Side-chain substitutions in a minibinder against an RNA 2',3'-cyclic phosphodiesterase

The target was an RNA 2',3'-cyclic phosphodiesterase from Candidatus Moranbacteria, or possibly one domain of it. The site was a surface built mostly of strands and loops, where aromatic side chains lay among arginines and lysines. All structures and binding effects described here were computed rather than measured.

Target sequence: MQKRLFVAISLPEDIKKRLFRFVEKEYRNLPVKWVRKENFHITLNFLGYILDENVLDICHSIEALAQNFQSFDLKFLGAELGPNSKAKKMIWIRGEKNKELSEFKYQLDKALGFFTREKKDFRPHITLGRIQKKEWKIISPPLKIEKNFEFSAPVSSIELFESKFEKGKRVYYVLESFSLR

Starting binder, 71 residues: SRLWTALSYAADYYPESEEFDRLAAELLRLIRAIWRGDDTPRNRRLHRRALAAMRRFLRRHDDDLDDYMVD

Here is the predicted structure of the unmutated complex.
Amino acid sequence: MQKRLFVAISLPEDIKKRLFRFVEKEYRNLPVKWVRKENFHITLNFLGYILDENVLDICHSIEALAQNFQSFDLKFLGAELGPNSKAKKMIWIRGEKNKELSEFKYQLDKALGFFTREKKDFRPHITLGRIQKKEWKIISPPLKIEKNFEFSAPVSSIELFESKFEKGKRVYYVLESFSLR
Amino acid sequence: SRLWTALSYAADYYPESEEFDRLAAELLRLIRAIWRGDDTPRNRRLHRRALAAMRRFLRRHDDDLDDYMVD
Repeated sequence: MQKRLFVAISLPEDIKKRLFRFVEKEYRNLPVKWVRKENFHITLNFLGYILDENVLDICHSIEALAQNFQSFDLKFLGAELGPNSKAKKMIWIRGEKNKELSEFKYQLDKALGFFTREKKDFRPHITLGRIQKKEWKIISPPLKIEKNFEFSAPVSSIELFESKFEKGKRVYYVLESFSLR
Repeated sequence: SRLWTALSYAADYYPESEEFDRLAAELLRLIRAIWRGDDTPRNRRLHRRALAAMRRFLRRHDDDLDDYMVD
């Protein structure tokens, strides 16, 4: 059997509440399928579909890596469209590049068997919602999504999540949490 | 890889699509197999078919895999 897995940084409840209130205040009437508050997170690596027999090796790899990194903070800057400026698929909160995160992400990808030709700077983000293309493109005048919303999020652990359909919705379960030093 | 990253963003965009999940599972399996050294003509052919199937799915939803490619 397979599990749909991703590696992510969990957010504290107060930050999830702030994100929810920001969306309600700024964007509530837009044609967007908003991410549920409990599902806000910072994705590091989408593993896809992993055989149950391989999950323990993945956990071991993340644990060994996490033991080599100190806790750090991430700074988030504001709302924008993603994943790129032309596509307009999602509204997300863009994070500032961070040296600890970029190194962790590079080492994580290597440890999980991803081909990585060189280290790249990694920009974290928190997806707020998915744009409904038909309804979005008839908005007049066209919307700009560029709003400052600054906060810091602590990174003291890394989580392995399983993504499941339950009762008609996507639910995320923490399979394992890996503390940083 | 730009393709794996694009699939990650697309997975985020289609969180409740079983068809997307089936197509992504096969494509990601083949990408991973090729990365780990099982780079055979058969696997390359299967990869091209899986990629084409994903592109057809996205086109049916008025979407394009290239829109998920980041700079």

In the starting model, the binder's first two helices and the loop between them lay across the site, and its acidic C-terminal tail ran past the target's Pro83, Asn84, Lys89 and Lys133. Each step made one substitution in the best design so far, called the reference, and was judged against it.

Step 1. Binding-wise, the variant with phenylalanine in place of Val70 was predicted to be impaired. The valine, near the end of the binder's tail, had packed against the target's Pro83, whereas the ring only grazed Pro83 and Asn84. The larger side chain apparently could not settle where the compact one had, and the starting design remained the reference.

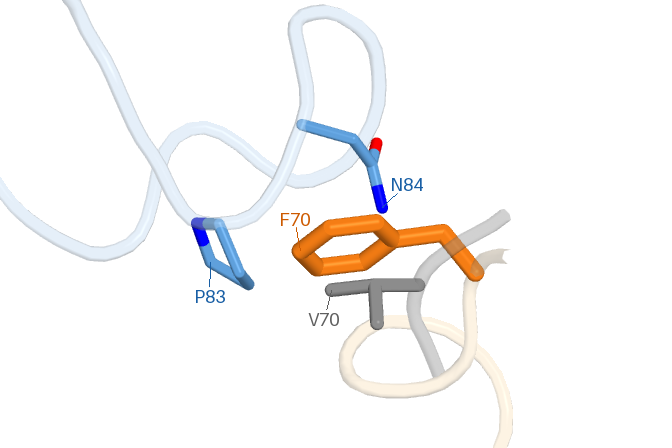
Phenylalanine in place of binder Val70, beside target Pro83 and Asn84, with the old side chain gray, the new one orange and the target's residues blue. In every panel, a dashed line is a polar contact in that particular model; the discussion ignores those that don't recur across predictions.

Step 2. Carrying glutamine in place of Arg36, the binder was expected to attach more firmly. Neither side chain, on the second helix, made a steady contact with the target, and a hydrogen bond from binder Asp12 to target Thr127 disappeared, so the contacts did not explain the gain. Shedding a positive charge might have helped against a site rich in basic residues, though that was conjecture. This variant became the reference.

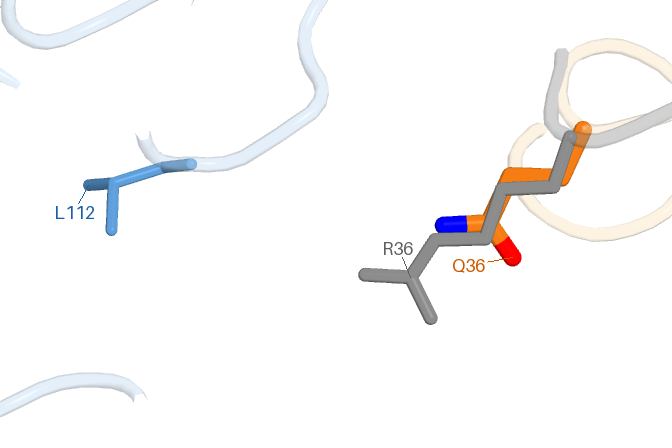
Glutamine in place of binder Arg36, shown with target Leu112.

Step 3. The model suggested that glutamine in place of Leu28 left affinity lower than before. From the second helix, the leucine had packed against the target's Phe46 and Tyr49. Glutamine made only glancing contact there, and binder Ala24 also came off Tyr49. A polar amide was probably a poor partner for these rings, and the return of the bond from binder Asp12 to target Thr127 did not compensate. Leu28 stayed.

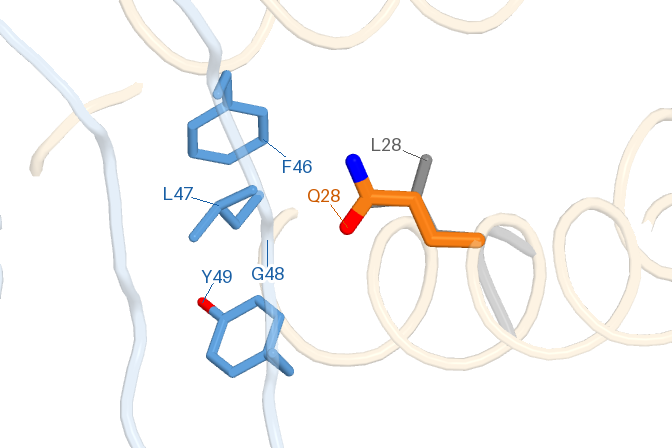
Glutamine in place of binder Leu28, with target Phe46, Leu47, Gly48 and Tyr49.

Step 4. With glycine in place of Asp62, predicted binding went down sharply. This tail residue had hydrogen-bonded through its backbone to the target's Lys133, which the glycine hardly reached. Glycine has the same backbone groups, so the likelier causes were added flexibility and the loss of a negative charge near a lysine. Farther off, the salt bridge from binder Asp21 to target Arg170 also broke. The substitution was dropped.

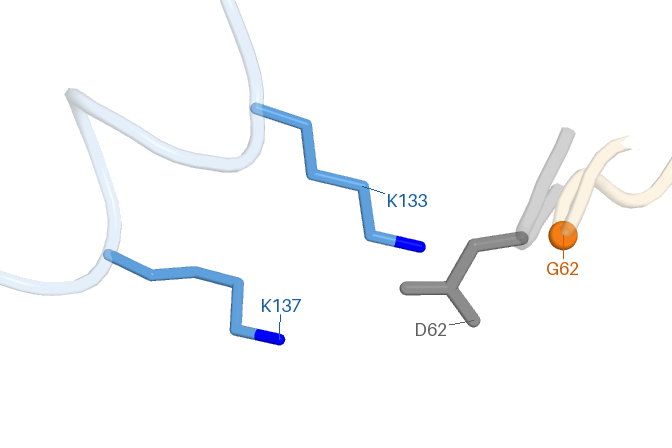
Glycine in place of binder Asp62, with target Lys133 and Lys137.

Step 5. The binder with glycine in place of Asp12 was predicted to bind far less avidly than the reference. The aspartate had only brushed the target's Arg4, Met90 and Arg130, so lost direct contact hardly accounted for this. Glycine tends to destabilize helices, however, and here it also removed an acid near arginines. Consistent with a disturbed first helix, binder Trp4 lost its hydrogen bond to target Phe46, and binder Pro15 left target Arg130. Asp12 was retained.

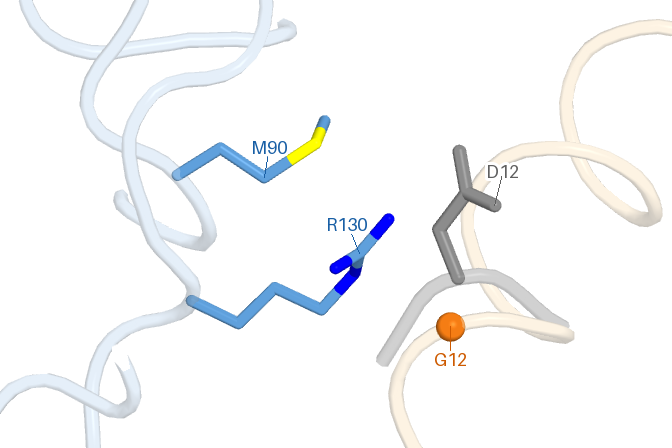
Glycine in place of binder Asp12, with target Met90 and Arg130.

Step 6. For binding, the variant with phenylalanine in place of Tyr9 was computed to be impaired. Both rings packed from the first helix against the target's Pro83, Met90, Trp92 and His125, and the missing hydroxyl had no evident hydrogen-bond partner. The losses came elsewhere, as binder Pro15 slipped off target Arg130 and Arg170 and binder Asp21 lost its salt bridge to target Arg4. The hydroxyl may have influenced how the helix sat, but the local contacts did not show how. Tyrosine was kept.

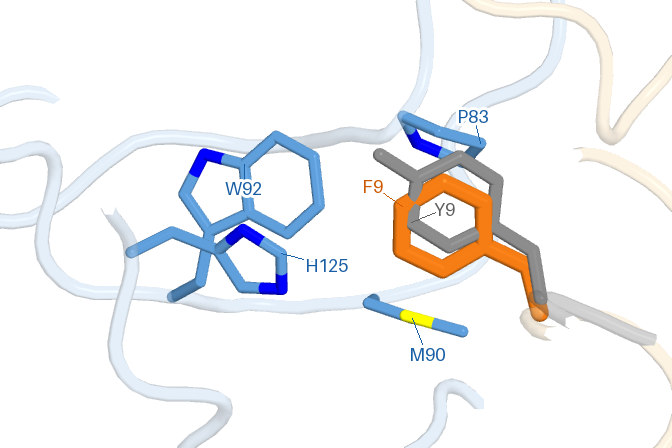
Phenylalanine in place of binder Tyr9, with target Pro83, Met90, Trp92 and His125.

Step 7. Carrying isoleucine in place of Trp4, the binder was expected to attach much less firmly. At the start of the first helix, the tryptophan had hydrogen-bonded to the backbone of target Phe46 while packing on Leu47 and Phe114. Isoleucine could pack against Phe46 and Phe114, but its side chain had no donor and it did not engage Leu47. Hydrophobic contact alone seemed insufficient here, and the reference stood.

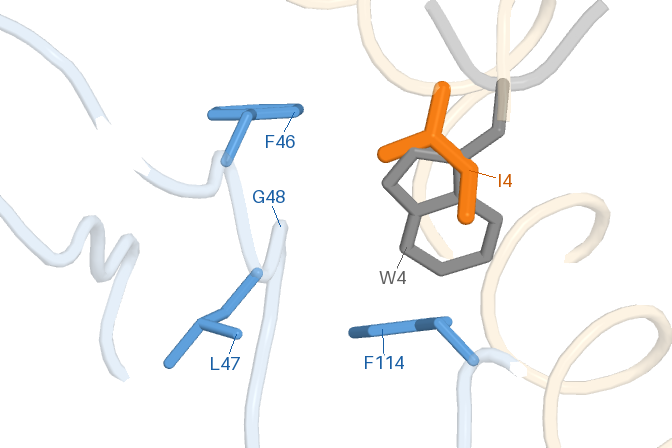
Isoleucine in place of binder Trp4, with target Phe46, Leu47, Gly48 and Phe114.

Step 8. The model suggested that phenylalanine in place of Glu16 left affinity far lower than before. Both residues, in the loop after the first helix, packed against the target's Phe165. The neighbouring binder Pro15, however, lost its packing on target Arg130 and Arg170 and its backbone hydrogen bond to Arg170. Trading an acid for a bulky ring appeared to unseat the loop from these basic residues, and the substitution was not kept.

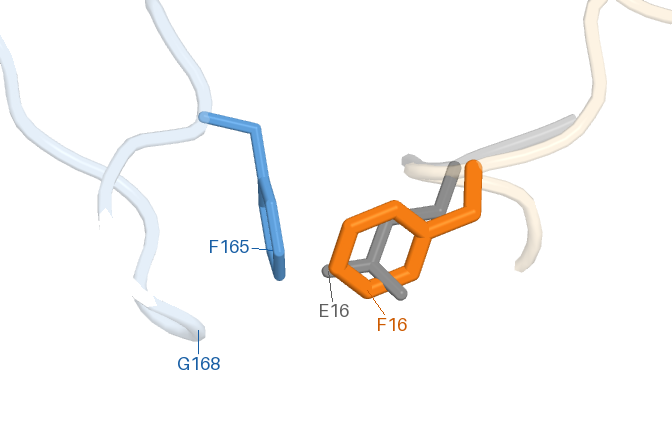
Phenylalanine in place of binder Glu16, with target Phe165 and Gly168, the old binder laid onto the new pose.

Step 9. With arginine in place of Ala25, predicted binding went up. The alanine, on the second helix, had packed against the target's Tyr49. Arginine preserved that contact and added a hydrogen bond to the target's Gln2, as suits a side chain with a long nonpolar stem and a polar tip. That extra reach presumably outweighed the contacts lost by binder Ala11 and Ala24. This design, carrying Gln36 and Arg25, became the reference.

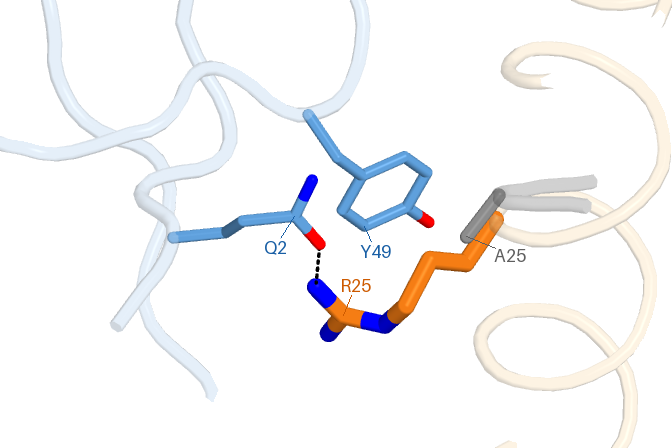
Arginine in place of binder Ala25, with target Gln2 and Tyr49.

Step 10. The binder with asparagine in place of Asp63 was predicted to bind far less avidly than the reference. A salt bridge from the tail to the target's Lys89 became a neutral hydrogen bond. Binder Asp67 took up a salt bridge to that lysine without rescuing the design, and binder Pro15 again lost its packing. Since asparagine and aspartate are nearly the same shape, the charge at this position was probably what mattered. Asp63 stayed.

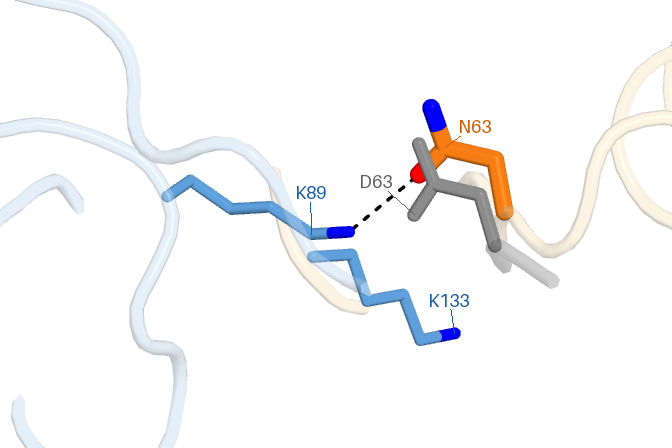
Asparagine in place of binder Asp63, with target Lys89 and Lys133.

Step 11. Binding-wise, the variant with isoleucine in place of Asp67 was predicted to be essentially unchanged. This tail position kept its backbone hydrogen bond to the target's Asn84 and its packing on Ala87, and added packing on Lys86. Gains and losses elsewhere seemed to cancel, among them the loss of the bond from binder Met69 to target Asn84. Working largely through its backbone, the position evidently did not need an acid. The reference was left as it was.

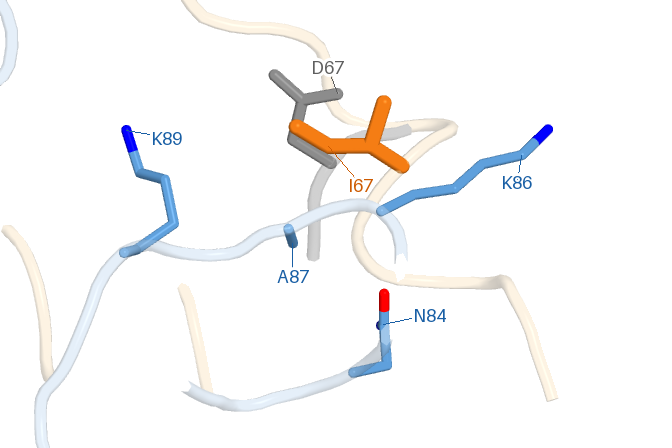
Isoleucine in place of binder Asp67, with target Asn84, Lys86, Ala87 and Lys89.

Step 12. Carrying glutamate in place of Asp12, the binder was expected to attach about as firmly as before. The longer acid packed on the target's Met90 and hydrogen-bonded to Thr127, where aspartate had made only marginal contacts, yet this brought no clear benefit. Set beside the glycine result, it suggested that keeping the charge or the helix intact mattered more than those particular contacts. Asp12 remained in the reference.

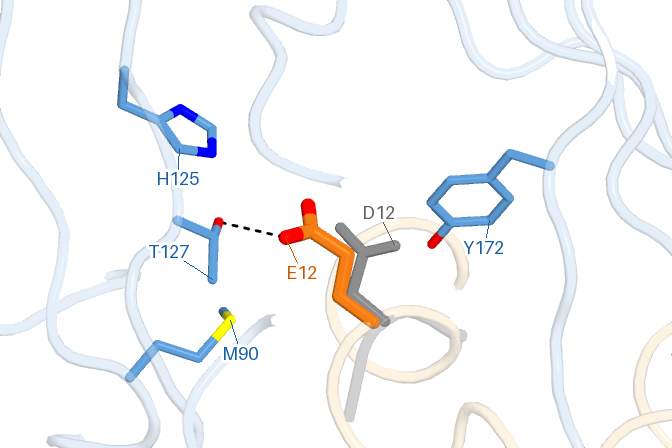
Glutamate in place of binder Asp12, with target Met90, His125, Thr127 and Tyr172.

Step 13. The model suggested that phenylalanine in place of Asp21 left affinity much lower than before. From the second helix, the aspartate had formed salt bridges with the target's Arg4 and Arg170 and a hydrogen bond with Tyr49. The ring packed on Arg4, Phe46 and Tyr49 but could replace none of those polar bonds. The binder shifted on the target, losing the hydrogen bond from its Trp4 and the packing of its Pro15, which implied that the carboxylate helped fix the whole pose. Aspartate was retained.

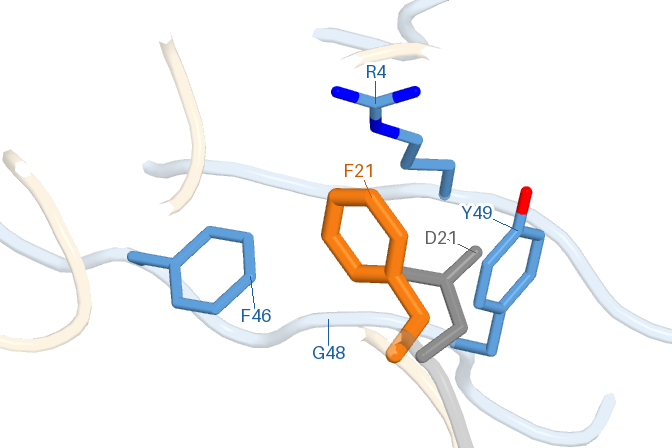
Phenylalanine in place of binder Asp21, with target Arg4, Phe46, Gly48 and Tyr49, the old binder laid onto the new pose.

Step 14. With glutamate in place of Asp66, predicted binding went down. Neither acid contacted the target steadily, but next door binder Asp67 lost its backbone bond to target Asn84, and binder Tyr68 came off target Lys89. With the charge unchanged, the shorter side chain may have favored a tail conformation that presented those neighbours well. The reference kept Asp66.

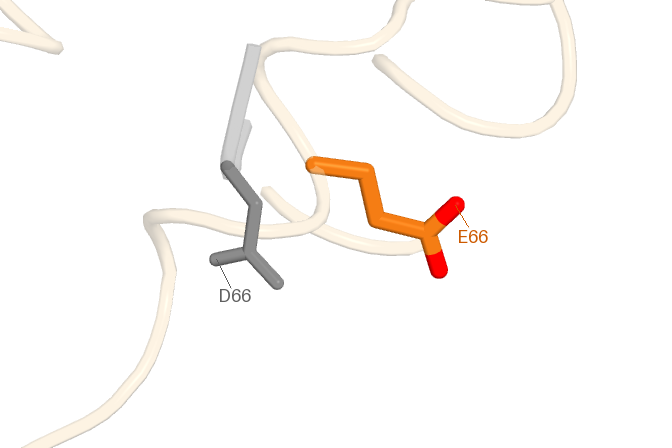
Glutamate in place of binder Asp66, the old binder laid onto the new pose, with no target residue close enough to draw.

Step 15. The binder with asparagine in place of Glu16 was predicted to bind less avidly than the reference. Glutamate by now packed on the target's Lys169 as well as Phe165. Asparagine kept Phe165 and gained a hydrogen bond to the backbone of target Arg170, but gave up Lys169. The new bond apparently did not repay the lost length and charge, although the penalty was milder than with phenylalanine. Glu16 stayed.

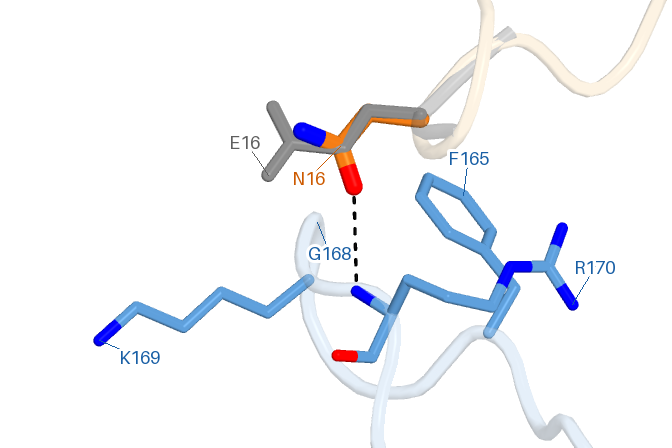
Asparagine in place of binder Glu16, with target Phe165, Gly168, Lys169 and Arg170.

Step 16. For binding, the variant with tyrosine in place of Trp4 was computed to be severely impaired. Tyrosine kept the hydrogen bond to the backbone of target Phe46 and the packing on Phe114, and even added a bond to Asn45. Like isoleucine, though, it missed Leu47, and binder Leu28 lost its packing on target Tyr49. A donor was therefore not enough, and the breadth and shape of the indole probably counted too. Tryptophan was kept.

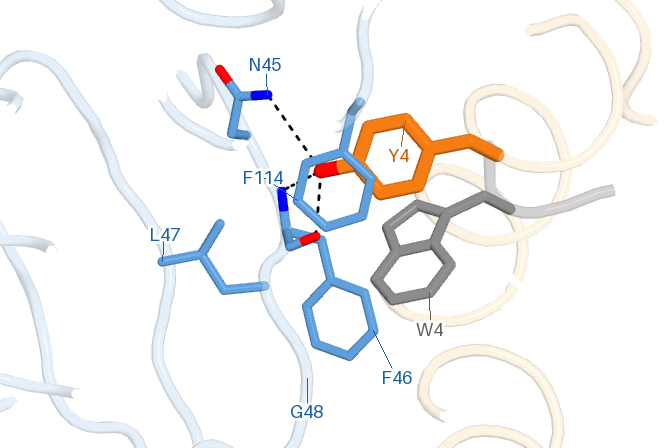
Tyrosine in place of binder Trp4, with target Asn45, Phe46, Leu47, Gly48 and Phe114.

Step 17. Carrying isoleucine in place of Glu16, the binder was expected to attach far less firmly. Isoleucine packed on the target's Phe165 but not on Lys169, while binder Pro15 lost its packing on target Arg170 and binder Glu18 came off Phe165. Both hydrophobic replacements at this position had thus fared worse than the polar one, suggesting that the basic surroundings counted for more than the adjacent ring. The reference was unchanged.

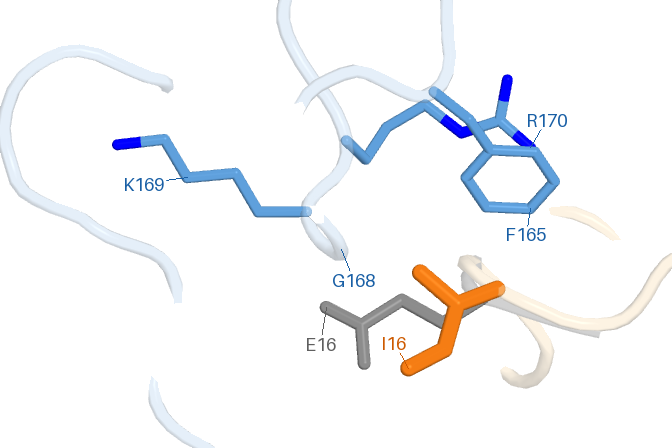
Isoleucine in place of binder Glu16, with target Phe165, Gly168, Lys169 and Arg170.

The best design overall was that of step 9, with glutamine in place of Arg36 and arginine in place of Ala25. It was predicted to bind far better than the starting design, and its interface was modelled with confidence.

Final binder: SRLWTALSYAADYYPESEEFDRLARELLRLIRAIWQGDDTPRNRRLHRRALAAMRRFLRRHDDDLDDYMVD

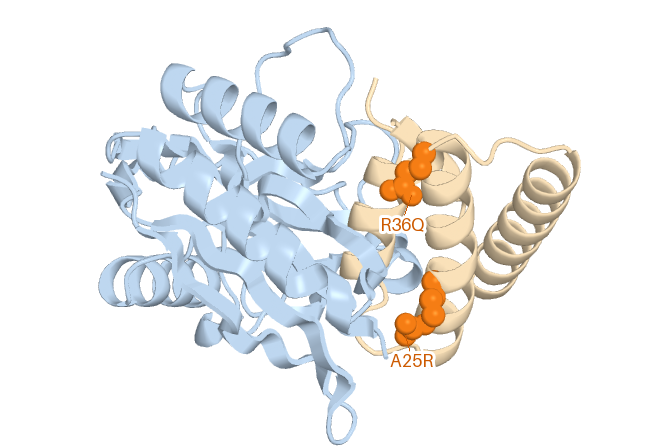
The whole final complex, with the target pale blue, the binder pale orange and the side chains that differ from the start as orange spheres.

Against this target, the predictions favored well-fitted nonpolar contacts alongside precisely placed acids. The binder's nonpolar anchors were Trp4, joining a hydrogen bond to target Phe46 with packing on Leu47 and Phe114; Tyr9, hydroxyl included, against target Pro83, Trp92 and His125; and Leu28 on target Phe46 and Tyr49. The key acids were binder Asp21 between target Arg4 and Arg170, Asp63 at target Lys89, Asp62 near target Lys133, and Glu16 beside target Phe165 and Lys169. Binder Pro15 was never substituted, but every variant that loosened its packing on the target's arginines was predicted to bind worse.

At the margins, the predictions favored arginine at binder position 25, reaching past target Tyr49 to Gln2, and glutamine over arginine at position 36. They tolerated either acid at binder position 12 and isoleucine at 67. They disfavored neutral or hydrophobic replacements for the key acids, smaller residues at binder position 4, glutamine at 28, glycine at 12 or 62, and larger side chains at tail positions 66 and 70.